Q: A phenylalanine on the target's first helix lies against a cluster of binder side chains. The target is a DUF493 domain-containing protein from Cytophagales: MDNSAQSFKEKLESVHTFPTLYMFKFIVPEAQIDEVKALFPKHEVVLKPSKNGKYASATINVMVGSSDQVIEIYEKAKRIEGIMSL

The starting design is a 65-residue minibinder: MTIKEKFKIYKEFDDPEETPKQAVFRLYVNIVMSGDYDKDYDKAIEELKKIAKKNNISGLEEFLQ

A model of the two together, with the target as the first chain:
């Protein structure tokens, strides 16, 4: 875990009391929507396509139990091929 | 992609549930977690602070210090 991720984790802990509802929003190519859904198999994934249809915004609200869970989810999501935005 | 370009992305999806504050926070996460800004961290954070100020965003000071 690099210094920026550790600092982010500490800042999350300073402003949140866990468990808390956390909103994840990713922008991925349309072809990778199923990979996002696989990351959140028990949660609703709310999708909004871009005007050109090449990308989708995926929003997931998760009750997270710790800052570690938040970091872990972002680390998994950044591996999605072609992800444009965490 | 610049911080300004990424800030504008939320407008491309016509998502009424993403507020400017949430967009600024998402950009912070990109700076710290994506790896794309590791060499330019201070510059990226300063750009984001300017965006937050222009959009009257408060409540993110602990992240944007």
């Amino acid at each position: 875990m690099d210094n920026s991720a550790q600092s982010f984790k500490e800042k999350l802990e300073s402003v949140h009391t866990f468990p808390t509802l956390y909103m994840f929003k990713f922008i991925v190519p349309e072809a990778q929507i199923d990979e996002v859904k696989a990351l959140f198999p028990k949660h609703e994934v709310v999708l909004k396509p871009s005007k050109n249809g090449k990308y989708a915004s995926a929003t997931i609200n998760v009750m997270v139990g710790s800052s570690d869970q938040v970091i872990e989810i972002y680390e998994k999501a950044k591996r999605i091929e072609g992800i444009m935005s965490l | 992609m610049t911080i300004k370009e990424k800030f504008k992305i939320y407008k491309e999806f016509d998502d009424p549930e993403e507020t400017p504050k949430q967009a600024v926070f998402r950009l912070y996460v990109n700076i710290v977690m994506s790896g794309d800004y590791d060499k330019d961290y201070d510059k990226a954070i300063e750009e984001l602070k300017k965006i937050a100020k222009k959009n009257n965003i408060s409540g993110l000071e602990e992240f944007l210090q």

How are variants judged?

A: Each is compared with the parent sequence, the best design so far. All structures and binding outcomes here are computed rather than measured.

Q: Binder N30 hydrogen-bonds to target S85 and the L86 backbone. What does N30→H do to the strength of the complex?

A: It is predicted to weaken it. Histidine touches target M84 and bonds to the S85 backbone but loses L86, so the ring may fit this spot less well.

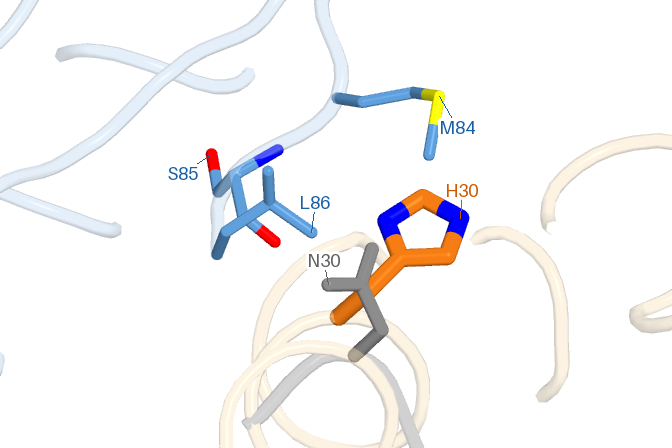
N30→H near target M84, S85 and L86, with the old side chain gray, the new one orange and target residues blue. Each close-up shows one of several predicted models, with close polar atoms joined by dashes; only those that persist from model to model count as bonds in the text.

Q: Binder I9 touches target M84, and binder Y28 touches target F8. Does I9→W/Y28→D hurt binding?

A: Yes, predicted binding suffers badly, and no reliable complex emerges. Either tryptophan's bulk or a charge beside target F8 could be responsible.

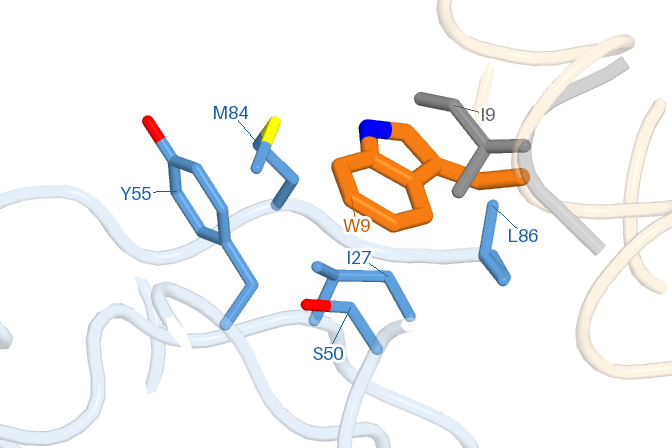
I9→W near target I27, Y55 and M84.

Q: Binder E12 grazes target S50 and K51, while binder F25 and E62 meet target F8 and V15, respectively. Would I regret ordering E12→L/F25→R/E62→D?

A: Probably; modelled binding gets much worse. The binder's placement becomes uncertain, so contacts cannot explain the loss.

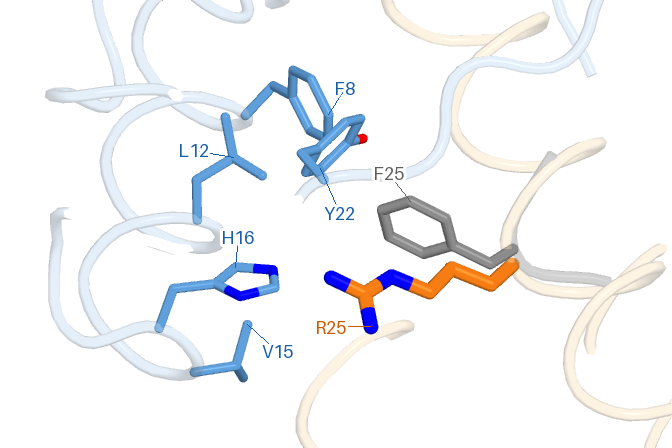
F25→R near target F8, L12 and V15.

Q: Binder V29 sits among target F8, Y74 and L86, and binder F63 against target F8, K11, L12 and V15. What does V29→M/F63→L do to the complex?

A: It greatly weakens it in the prediction, leaving no trustworthy arrangement. Methionine may be too long for valine's niche, though losing the aromatic ring could also matter.

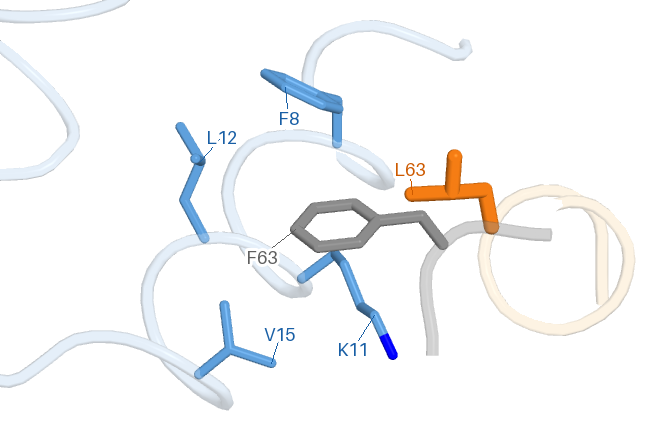
F63→L near target F8, K11, L12 and V15.

Q: Binder F13 nestles against target I27, K48 to S50, and Y55 to S57. Binder F25 and V29 both touch target F8. Does F13→L/F25→K/V29→T hurt?

A: Yes, binding is expected to weaken. Leucine keeps only target I27 and S50, lysine makes no lasting contact, and threonine holds F8 and Y74 but loses L86. Reduced packing at binder position 13 is one plausible cause.

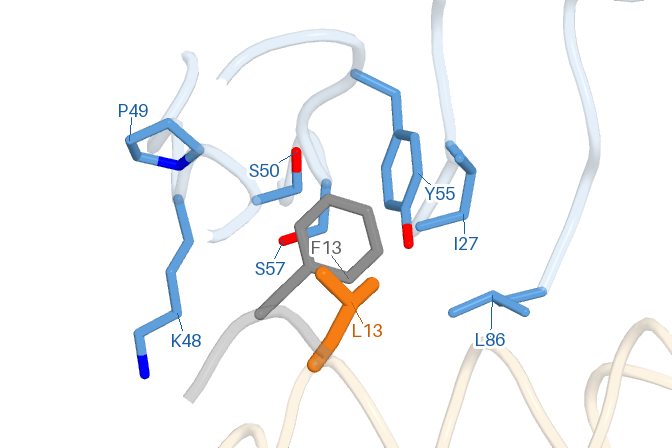
F13→L near target I27, S50 and Y55.

Q: Would I regret F13→Y/N30→E, which alters that same ring and the binder's link to target S85 and L86?

A: Probably; predicted binding drops sharply, with no dependable docking. The added hydroxyl may crowd its site, or glutamate may suit the target backbone poorly because its side chain cannot donate hydrogen bonds.

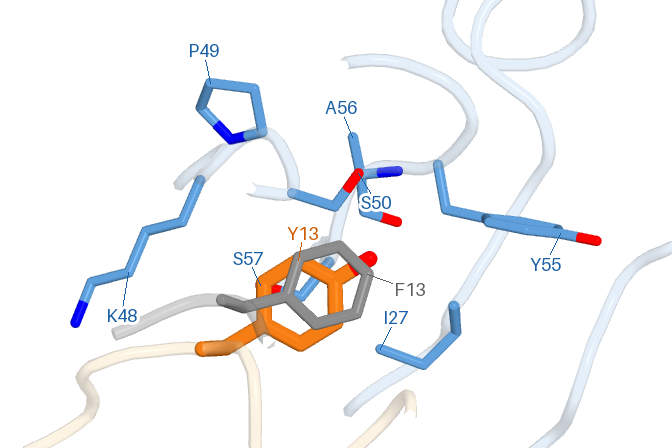
F13→Y near target I27, Y55 and S57.

Q: Binder F13 rests on the target's strands, while binder Y28 and F63 meet target F8. How does F13→W/Y28→R/F63→K affect the complex?

A: It is computed to be far weaker, and its geometry is unclear. The larger ring may not fit, and the new positive charges could repel target K11.

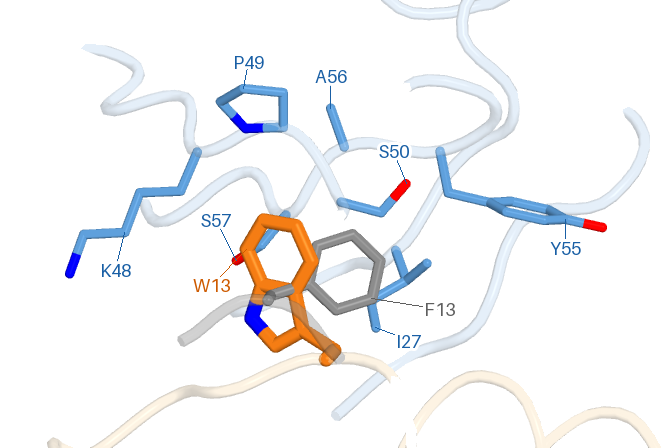
F13→W near target I27, K48 and Y55.

Q: Does F13→L/Y28→D/F63→R, at those same contacts, hurt binding?

A: Yes, severely, according to the prediction, which finds no convincing bound position. Removing these aromatic rings probably costs hydrophobic packing, but no single replacement can be blamed.

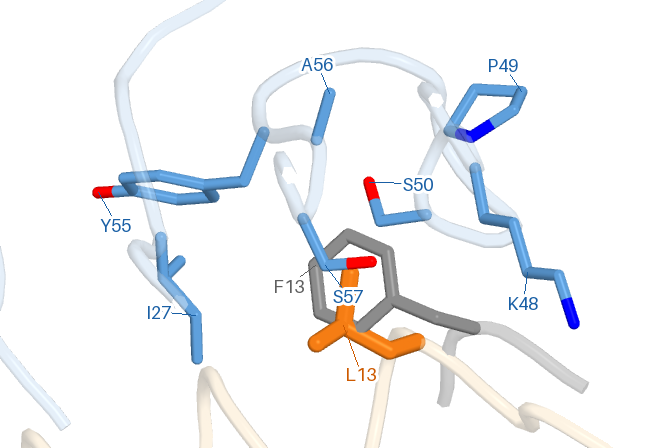
F13→L near target I27, P49 and Y55.

Q: Binder D15, in a loop, forms a salt bridge with target K25 and touches K48. Is D15→F something I'd regret ordering?

A: No, predicted binding improves greatly, and this becomes the parent sequence. Phenylalanine lies against target K25, K48 and S57, while binder R26 gains hydrogen bonds to the target backbone at M23 and L86. Lysines have long hydrocarbon stems, and covering them may be worth more than an exposed salt bridge.

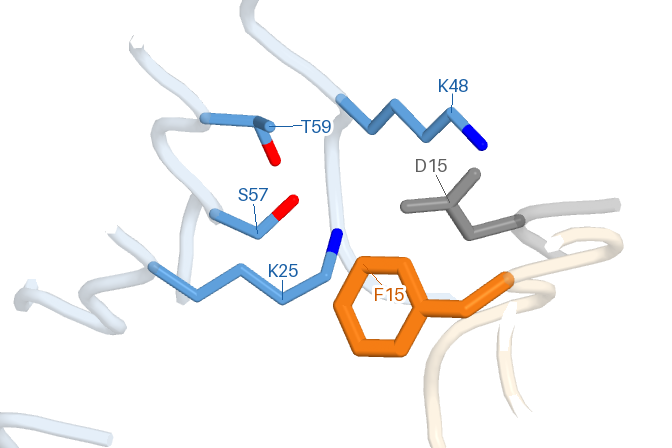
D15→F near target K25, K48 and S57.

Q: In the binder's first helix, K6 touches target M84 and F13 still lies on the strands. What does K6→L/F13→I do to binding strength?

A: It lowers it steeply in the model. Leucine keeps target M84, but isoleucine misses P49, Y55 and A56, suggesting that a branched side chain cannot substitute for the flat ring.

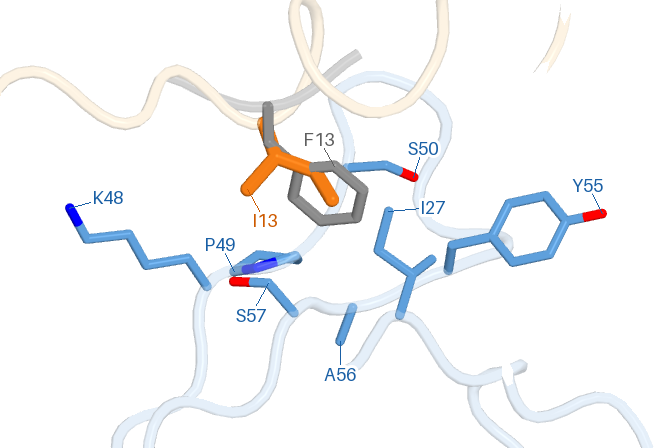
F13→I near target I27, K48, S50 and S57.

Q: Does F13→L alone, in that same strand site, hurt?

A: Yes, predicted binding is much weaker. Leucine reaches only target I27 and S50, and neighbouring binder E12 loses its hydrogen bonds to target K51 and N52. Hydrophobicity is apparently insufficient without the ring's breadth.

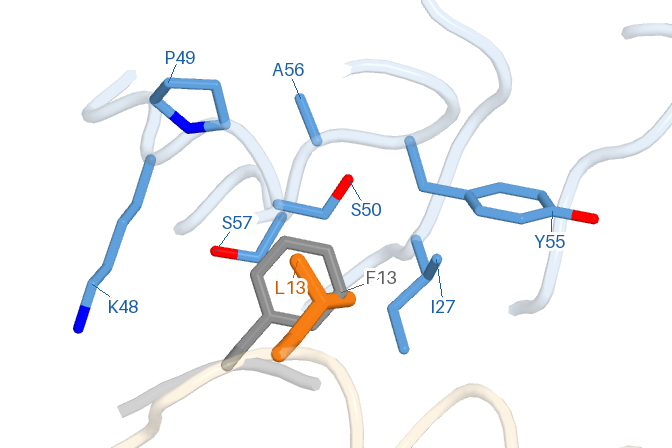
F13→L near target I27, S50 and A56.

Q: Binder N30 now hydrogen-bonds to the backbone of target S85. Would I regret N30→V?

A: Probably; expected binding gets far worse. Valine only brushes target M84, S85 and L86. Its side chain cannot hydrogen-bond, but histidine's can and also fares worse, so asparagine's shape probably matters along with its polarity.

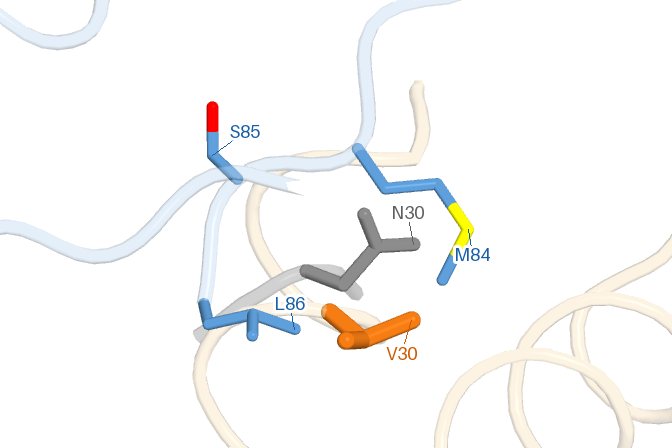
N30→V near target M84, S85 and L86.

Q: Binder M33 touches target A5, F8, I71, Y74 and E75. Binder F13 covers the strands, and E61 has no stable partner. What does F13→L/M33→F/E61→D do to the complex?

A: It is predicted to weaken it greatly. Leucine retains just target I27, S50 and Y55, phenylalanine meets F8, I71 and Y74, and aspartate stays unengaged. F13→L is very costly alone, so it could mask the other replacements' effects.

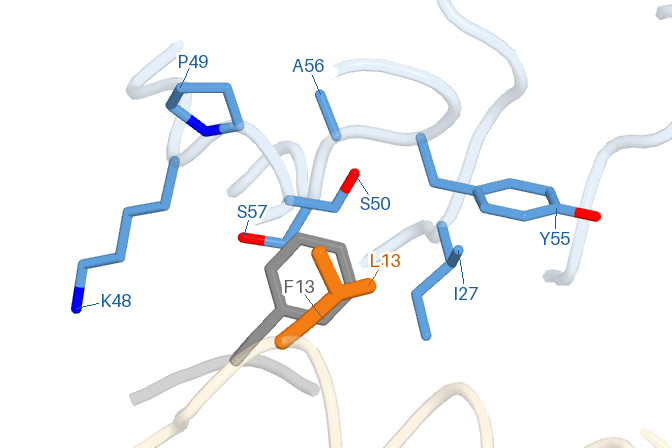
F13→L near target I27, S50 and Y55.

Q: Binder I9 now touches target Y55 and M84, and binder V29 meets target F8, Y74 and L86. Does I9→L/V29→T hurt?

A: No, it helps predicted binding, and both replacements join the parent sequence. Leucine lies against target I27 and Y55, threonine keeps valine's partners, and binder F13 gains a backbone hydrogen bond to target K48. The binder's first helix may sit better, though neither replacement is tested alone.

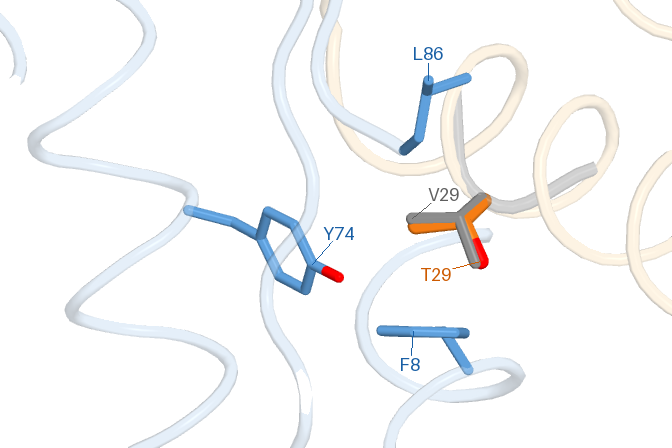
V29→T near target F8, Y74 and L86.

Q: Binder Y37 has no consistent contact, while binder F63 touches target K11 and bonds to it through the backbone. Would I regret ordering Y37→F/F63→W?

A: Probably; computed binding gets worse. Phenylalanine reaches target S4 and tryptophan adds V15, while binder M33 loses target A5. These contacts do not clearly explain the decline.

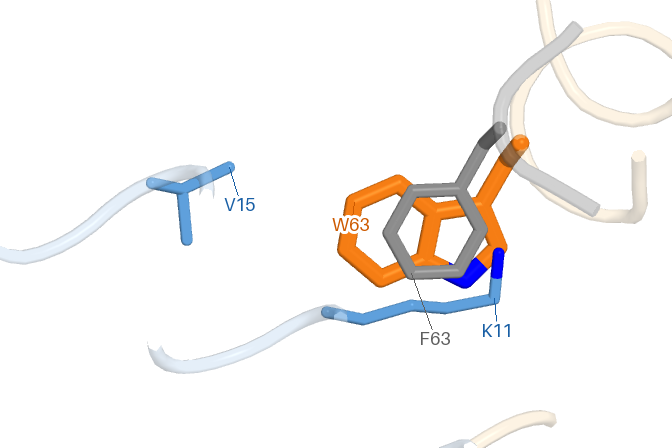
F63→W near target K11 and V15.

Q: Binder F25 and N56 have no persistent target contacts in this parent sequence, and M33 lies against the target's helices. What does F25→K/M33→F/N56→G do to the complex?

A: It strengthens it in the prediction, and all three are kept. The new ring meets target F8, I71, Y74, E75 and K78, while lysine and glycine find no regular partner. Aromatic packing is a plausible reason, but indirect effects of the other replacements remain possible.

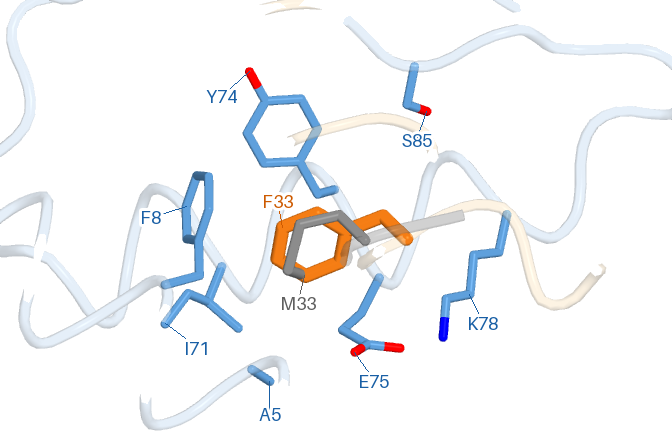
M33→F near target F8, I71, Y74, E75 and K78.

Q: Which design is best overall?

A: The one carrying I9→L/D15→F/F25→K/V29→T/M33→F/N56→G, predicted to bind far better than the start: MTIKEKFKLYKEFDFPEETPKQAVKRLYTNIVFSGDYDKDYDKAIEELKKIAKKNGISGLEEFLQ

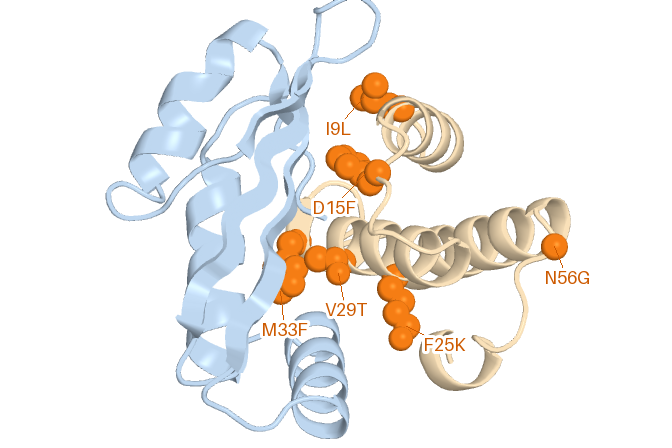
The final complex, with the target pale blue, the binder pale orange and side chains that differ from the start as orange spheres.

Q: What does this target want from a binder?

A: Along the target's strands, the predictions favor phenylalanine at binder position 13, against target I27 and Y55, and at position 15, over target K25. They also favor asparagine at binder position 30, bonded to the backbone of target S85. Single replacements support all three.

With evidence only from combined replacements, they favor leucine at binder position 9, compact threonine at 29 and phenylalanine at 33, the last two beside target F8 and Y74. Position 25 can accept lysine in the final design.

They disfavor leucine at 13 and histidine or valine at 30. Every other variant that alters binder F13, Y28 or F63 also fares worse, though always with accompanying replacements, so the cautious choice is to keep those rings.